# A nanobody against an anti-sigma factor antagonist

Our target is the anti-sigma factor antagonist from Micromonosporaceae.

Target sequence: MAAAHDDMQPITQEPARQLVEVSVTDPLDTSATPRVRALLDDAAALRPADLVVDMTACTYVDATGIGMLLDVHRKVWRDGGRLTLRNLSPKVARTLQLARVDRVLHVTGTAVGPANASS

Starting nanobody, numbered sequentially along the chain: QVQLVESGGGVVQPGRSLRLSCAASGFIVNIINMGWYRQAPGKQRELVARIFSNGLIKNYADSVKGRFTISRDNSKNTMYLQMNSLKPEDTAVYYCAARELLSDGSYKEHWGQGTQVTVSS

Co-folded model of the target and the binder:
Amino acid sequence: MAAAHDDMQPITQEPARQLVEVSVTDPLDTSATPRVRALLDDAAALRPADLVVDMTACTYVDATGIGMLLDVHRKVWRDGGRLTLRNLSPKVARTLQLARVDRVLHVTGTAVGPANASS
Amino acid sequence: QVQLVESGGGVVQPGRSLRLSCAASGFIVNIINMGWYRQAPGKQRELVARIFSNGLIKNYADSVKGRFTISRDNSKNTMYLQMNSLKPEDTAVYYCAARELLSDGSYKEHWGQGTQVTVSS
Repeated sequence: MAAAHDDMQPITQEPARQLVEVSVTDPLDTSATPRVRALLDDAAALRPADLVVDMTACTYVDATGIGMLLDVHRKVWRDGGRLTLRNLSPKVARTLQLARVDRVLHVTGTAVGPANASS
Repeated sequence: QVQLVESGGGVVQPGRSLRLSCAASGFIVNIINMGWYRQAPGKQRELVARIFSNGLIKNYADSVKGRFTISRDNSKNTMYLQMNSLKPEDTAVYYCAARELLSDGSYKEHWGQGTQVTVSS
């Protein structure tokens, strides 16, 4: 328990509510979901006011991934925060819309619209 | 001994951008996160942005979200803060910090000497 005294200096005026950003670099499928869940749990443990999940590098989501995102949403919401998904590919955004989870999961910065043909 | 050296500060007009760099040198073992803090005259030092060792988790003060971006070089020797859409309220001395986990389980914070950022017309 030493050392916390001396060099720690008055870095203290952090608001209780912060923005935490997490980059997801795996597809959200059965094989990768446990790894991504652990990452999001680490971020949620910071009790953010906003937990932003950057999906720029995520090319695919299936029902397992959707379930995991909903579980993380509930966890963050219970602590008073908000889960936001950002930069969805057109394919992923469409998948979330078809599953009707876009009413529950807050989505911003998506490339929805005419761009769903690009690879 | 770990040393952190900031660069990239200066005087700019509102709305402009600056990029701060933090070069780390010396013997570096088990750094768990690095970050940028700032202190304006008469105010307490506050967190601006922090990046964890996995590179995938970053946190930002609410006052800078959407405007500032923290990033790290693959070699882990240099950390950056891209500051866009600067406002007079961003005027402060900006410090680079790194948190080391010591072998006895305690933490040690390493600090740079700071770089001045002034946003005014």

Every structure and binding effect described here is computed, not measured.

## CDR2 and the target helix

We begin with two binder mutations, F52Y and E109M, and computed binding goes down. Originally, Phe52 in CDR2 rests against target Leu46, and Glu109 in CDR3 against target Met8. A hydroxyl beside leucine may be unwelcome, but the variant has no reliable pose to check.

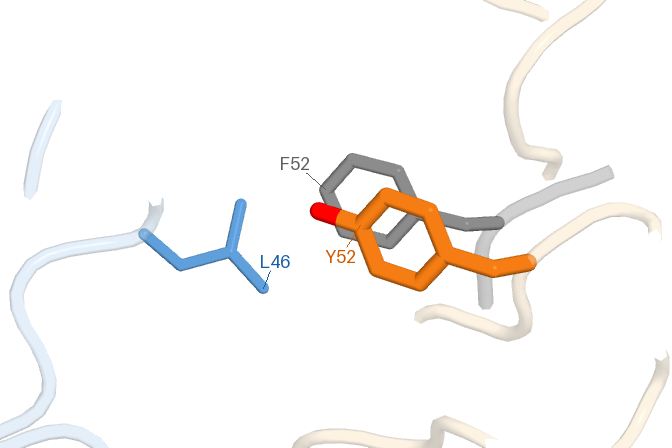
F52Y beside target Leu46, with the old side chain gray, the new one orange and the target blue. In every panel, a dashed line is a polar contact in that particular model; the text goes by what most predictions agree on, which may be fewer bonds.

Back at the start, we try R50N, I57W and Y107M, which the calculation strongly disfavors. Binder Ile57 nestles among target Val22, Leu39, Asp42 and Ala43, while Arg50 and Tyr107 make little or no contact. Tryptophan may be too bulky for that site, though its placement is uncertain.

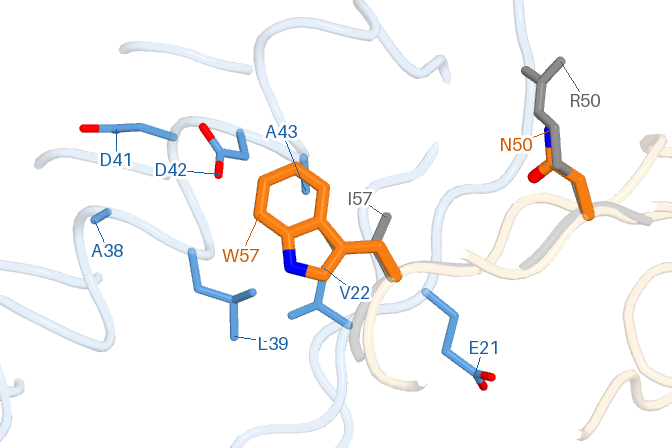
I57W and R50N on the earlier pose, with target residues including Val22, Leu39, Asp42 and Ala43.

With N54D, L56I and Y107F, the nanobody is predicted to bind far more weakly. Its Asn54 and Leu56 both border target Leu39, and Leu56 forms a backbone hydrogen bond with target Ser23. Added charge or branching could disturb this arrangement, but no dependable structure emerges.

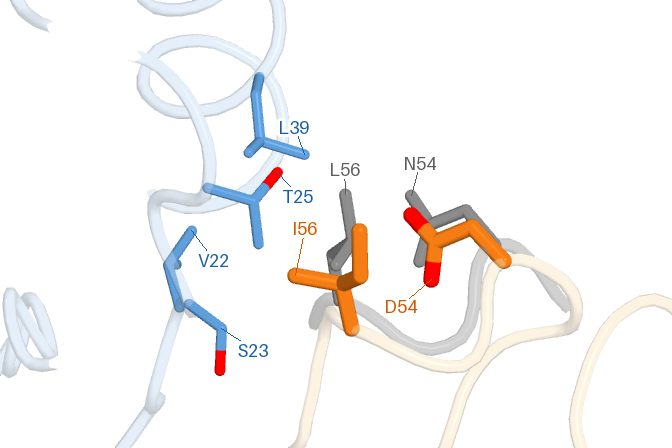
L56I and N54D on the earlier pose, with target Val22, Ser23, Thr25 and Leu39.

What about L56Y with E109K? Computed binding drops sharply. A larger ring replaces the leucine against target Leu39, and the charge beside target Met8 reverses. Without a trustworthy pose, the cause stays open.

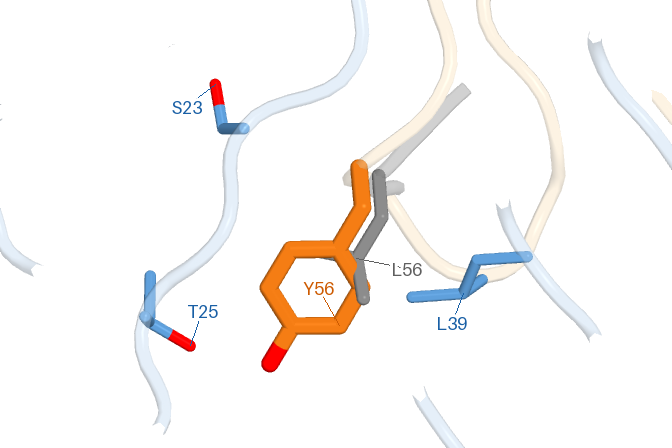
L56Y with target Ser23, Thr25 and Leu39.

## The target strand and N-terminal segment

Still working from the start, we make F52I and N59V. The modelled interface improves greatly, giving us the best design so far. Binder Val59 gives up asparagine's hydrogen bond to target Gln18 and lies against both Gln18 and Val20. Valine suits a strand and a nonpolar neighbor, which may help. However, Ile52 also loosens the contact with target Leu46, the pose shifts, and binder Arg99 gains a hydrogen bond to the backbone of target Asp7, so neither mutation takes sole credit.

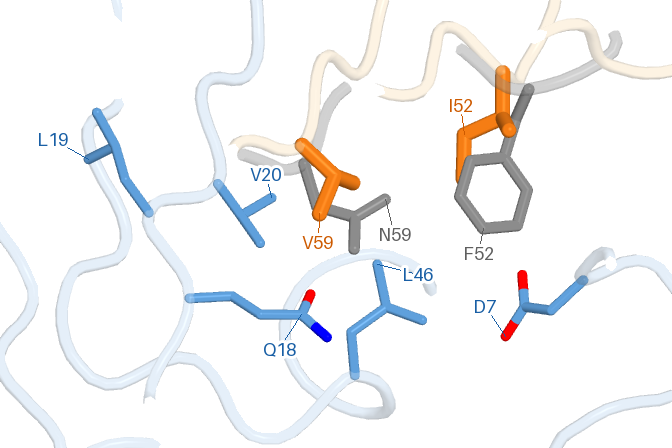
N59V and F52I with target Asp7, Gln18, Val20 and Leu46.

On that design, V59N and R99L are heavily disfavored by the calculation. They remove the valine beside target Val20 and the arginine reaching target Asp7 and Met8. The variant cannot be placed reliably, so either loss might matter.

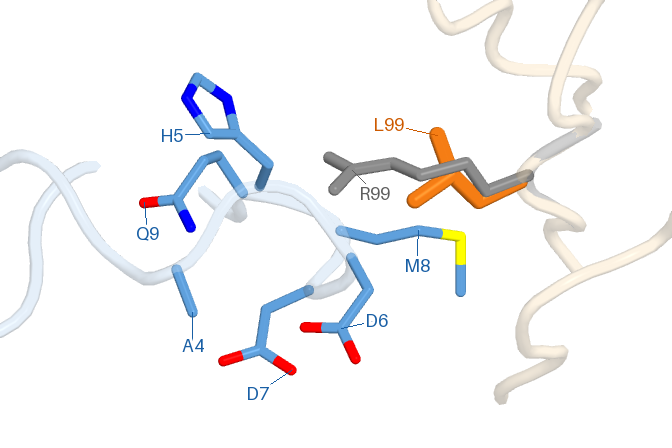
R99L on the earlier pose, with target Ala4 through Gln9.

Next come V29A, I32V and R99E. Computed binding goes up, and we keep all three. Neither CDR1 position touches the target steadily, before or after, and Glu99 loses the contacts with target Asp7 and Met8. Those appear dispensable, but the contacts do not explain the gain.

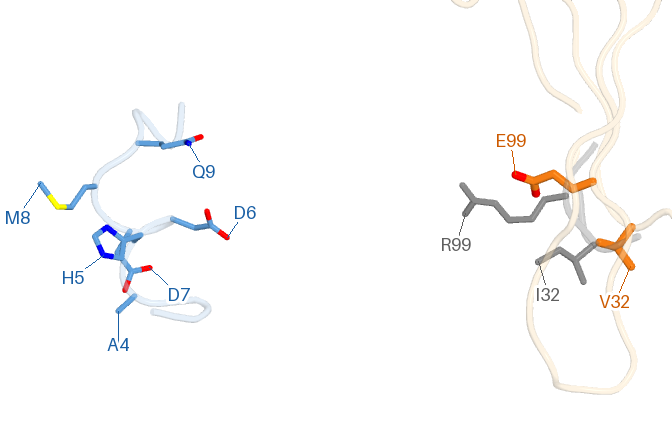
R99E and I32V with target Ala4 through Gln9.

## CDR2 between helix and strand

Now we add S53K, Y107E and E109K. This design is predicted to bind more tightly and becomes the best design so far. Where Ser53 only grazes target Leu39, lysine lays its long chain against Leu39 and Asp42 and forms a salt bridge with the latter. That plausibly explains the gain, although the two CDR3 mutations, which make no lasting contact, could contribute indirectly.

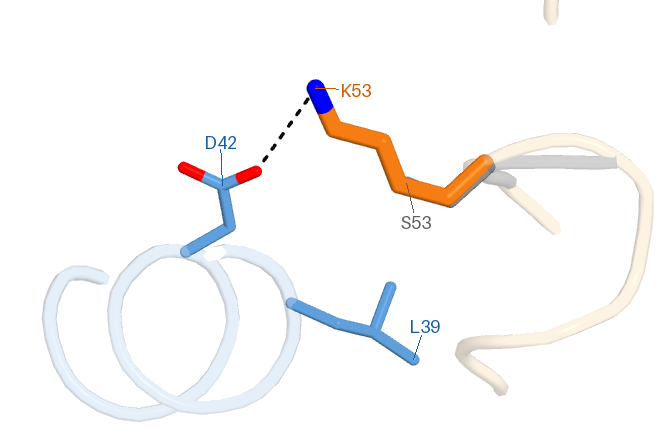
S53K with target Leu39 and Asp42.

Suppose we make I52F, K53S and V59N. The modelled interface deteriorates markedly. Phe52 regains target Leu46 and Asn59 its hydrogen bond to target Gln18, but the salt bridge to target Asp42 disappears. The binder shifts, gaining framework contacts around target Pro10 to Thr12 while its Asp62 leaves target Arg17. The new contacts apparently do not compensate.

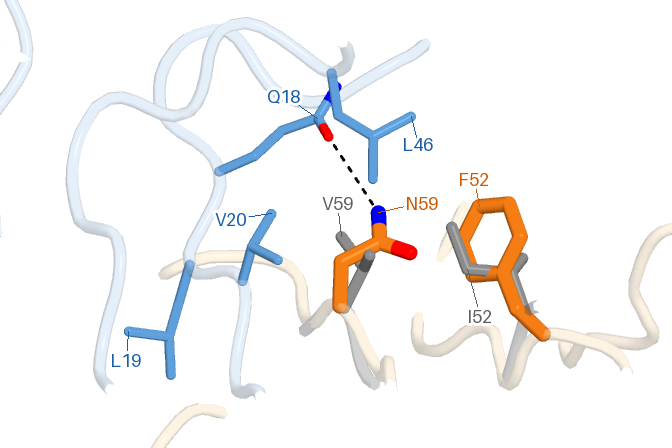
V59N and I52F, with the old binder laid onto the new pose beside target Gln18, Val20 and Leu46.

Pairing I52Q with L56F sends computed binding far down. Binder position 52 trades a glancing contact with target Leu46 for one with Leu39. Phe56 keeps the backbone bond and spreads onto target Ser23 and Thr25. In the shifted pose, binder Lys53 loses its helix contacts, so a mutation may undo an interaction elsewhere.

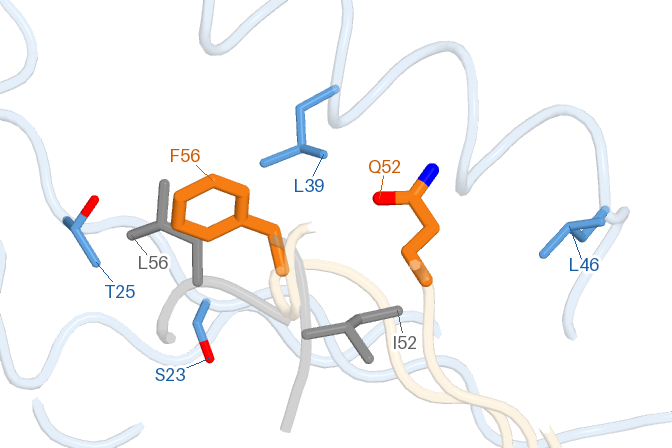
L56F and I52Q with target Ser23, Thr25, Leu39 and Leu46.

The combination I52L, L56F and V59L is predicted to bind much more weakly. Position 52 still only brushes target Leu46, while Phe56 adds target Thr25 and Leu59 reaches target Leu46. The pose moves again, suggesting that larger side chains displace the binder as they add contacts.

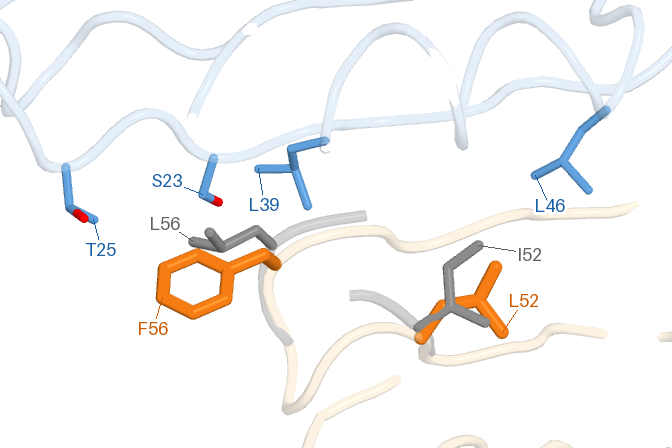
L56F and I52L, with the old binder laid onto the new pose beside target Thr25, Leu39 and Leu46.

## Side chains along the paired backbones

Take L56V, K58T and V59I: the calculation disfavors them. The backbone bonds to target Ser23 and Glu21 survive, and Ile59 extends to target Leu46. Meanwhile, unchanged binder Ile57 loses target Leu39 and Ala43, perhaps a poor trade in nonpolar packing.

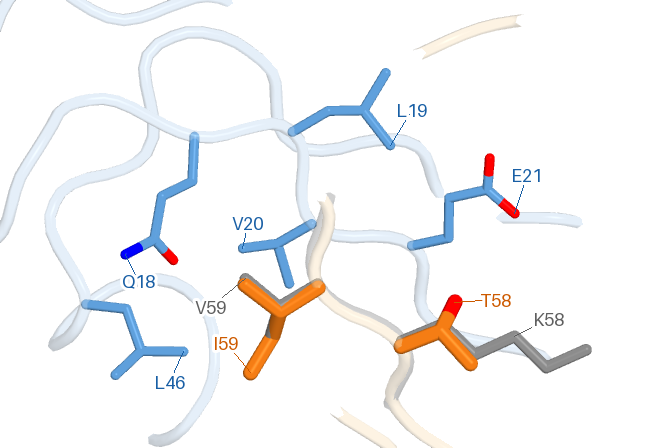
V59I and K58T with target Gln18, Val20, Glu21 and Leu46.

With K53L, L56V and K58D, computed binding falls steeply. Leucine cannot replace lysine's salt bridge to target Asp42, valine offers less reach toward target Leu39, and Asp58 might repel target Glu21. These are inferences, since the pose is unresolved.

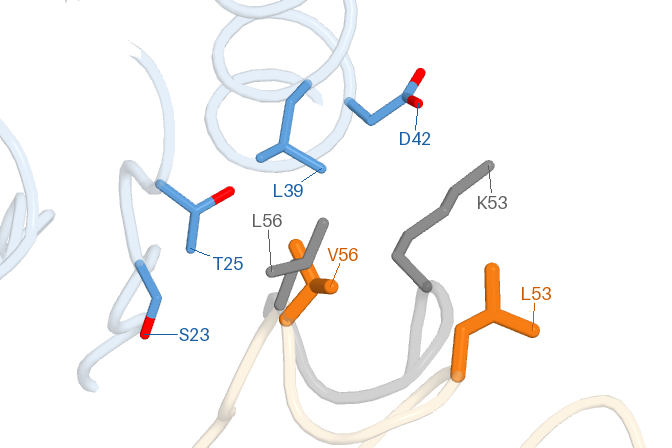
L56V and K53L on the earlier pose, with target Ser23, Leu39 and Asp42.

We turn to K53N, K58N and V59M, and the modelled interface deteriorates substantially. Asn58 retains the backbone bond, but Asn53 loses the salt bridge, and Met59 exchanges target Val20 for Leu46. Framework contacts appear at target Pro10, Thr12 and Gln13, seemingly without offsetting those losses.

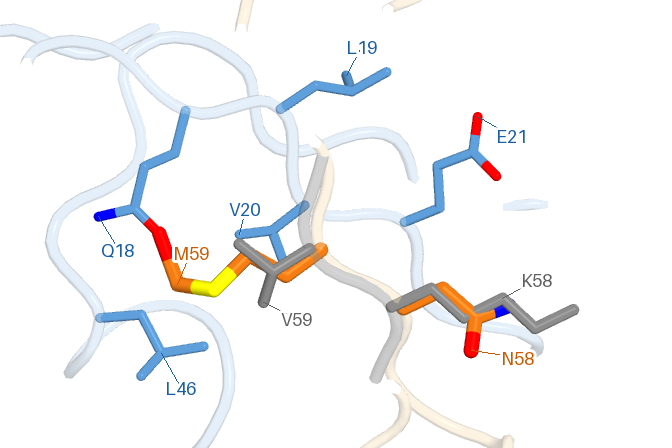
V59M and K58N, with the old binder laid onto the new pose beside target Val20, Glu21 and Leu46.

Another design carries K53A, L56P and I57L, and is strongly disfavored by the calculation. Pro56 preserves the contacts with target Ser23 and Leu39, and Leu57 adds target Val20 and Asp42. Ala53, though, no longer holds the helix. That loss, or proline's rigidity, may outweigh the extra packing.

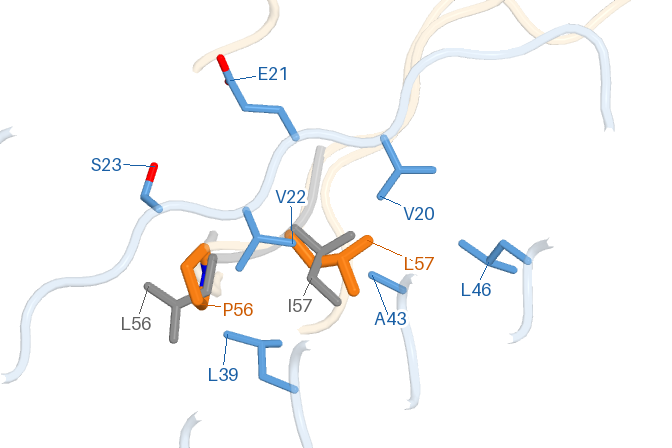
I57L and L56P, with the old binder laid onto the new pose beside target Val20, Ser23, Leu39 and Ala43.

And K53S, K58I and V59N? Predicted binding is far weaker. The lysine paired with target Asp42 goes, as does the valine against target Val20, while the side chain at 58, by target Glu21, loses its charge. No credible pose tells us which matters most.

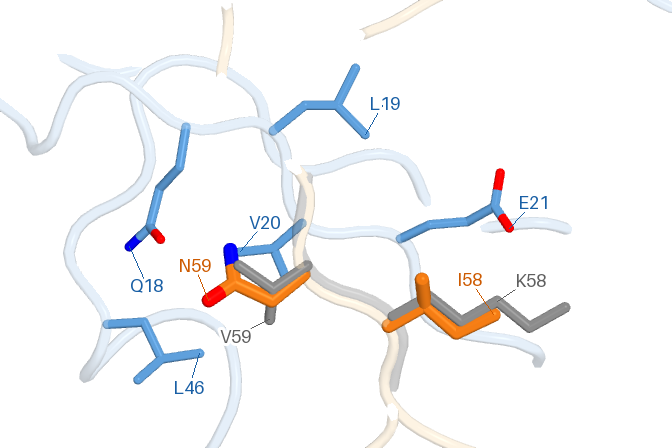
V59N and K58I on the earlier pose, with target Gln18, Val20 and Glu21.

## The whole interface

The best design overall carries V29A, I32V, F52I, S53K, N59V, R99E, Y107E and E109K. It is predicted to bind far more tightly than the start, with a confidently modelled interface.

Its sequence: QVQLVESGGGVVQPGRSLRLSCAASGFIANIVNMGWYRQAPGKQRELVARIIKNGLIKVYADSVKGRFTISRDNSKNTMYLQMNSLKPEDTAVYYCAAEELLSDGSEKKHWGQGTQVTVSS

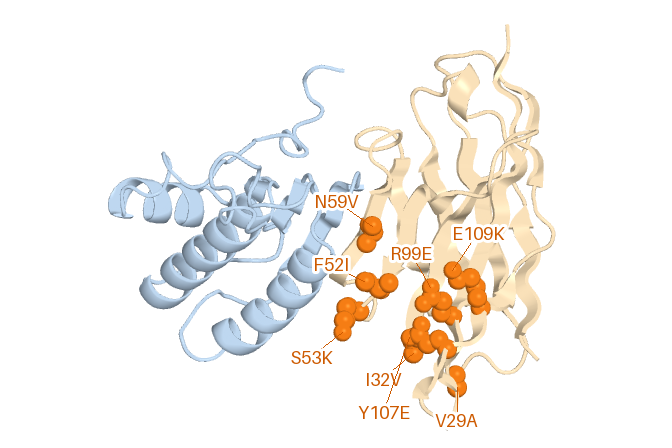
The final complex, with the target pale blue, the binder pale orange and side chains that differ from the start as orange spheres.

So what does this target want? The predictions favor backbone pairing along its strand and adjoining loop: binder Leu56, Lys58, Tyr60 and Asp62 bond with target Ser23, Glu21, Leu19 and Arg17, respectively.

Around that pairing, they favor moderately sized aliphatic side chains: Leu56 against target Leu39, Ile57 against target Leu39 and Ala43, and Val59 against target Gln18 and Val20, with Ile52 at the margin. Long, positive side chains complete the site, Lys53 pairing with target Asp42 and Lys65 with target Asp50. Steady CDR3 contact appears unnecessary.

The calculation disfavors designs with aromatic rings at binder positions 56 or 57, asparagine or anything larger than valine at 59, or a replacement for Lys53. Because these mutations all come in combinations, treat each preference as provisional, and avoid gaining contacts at the expense of CDR2's predicted fit against helix and strand.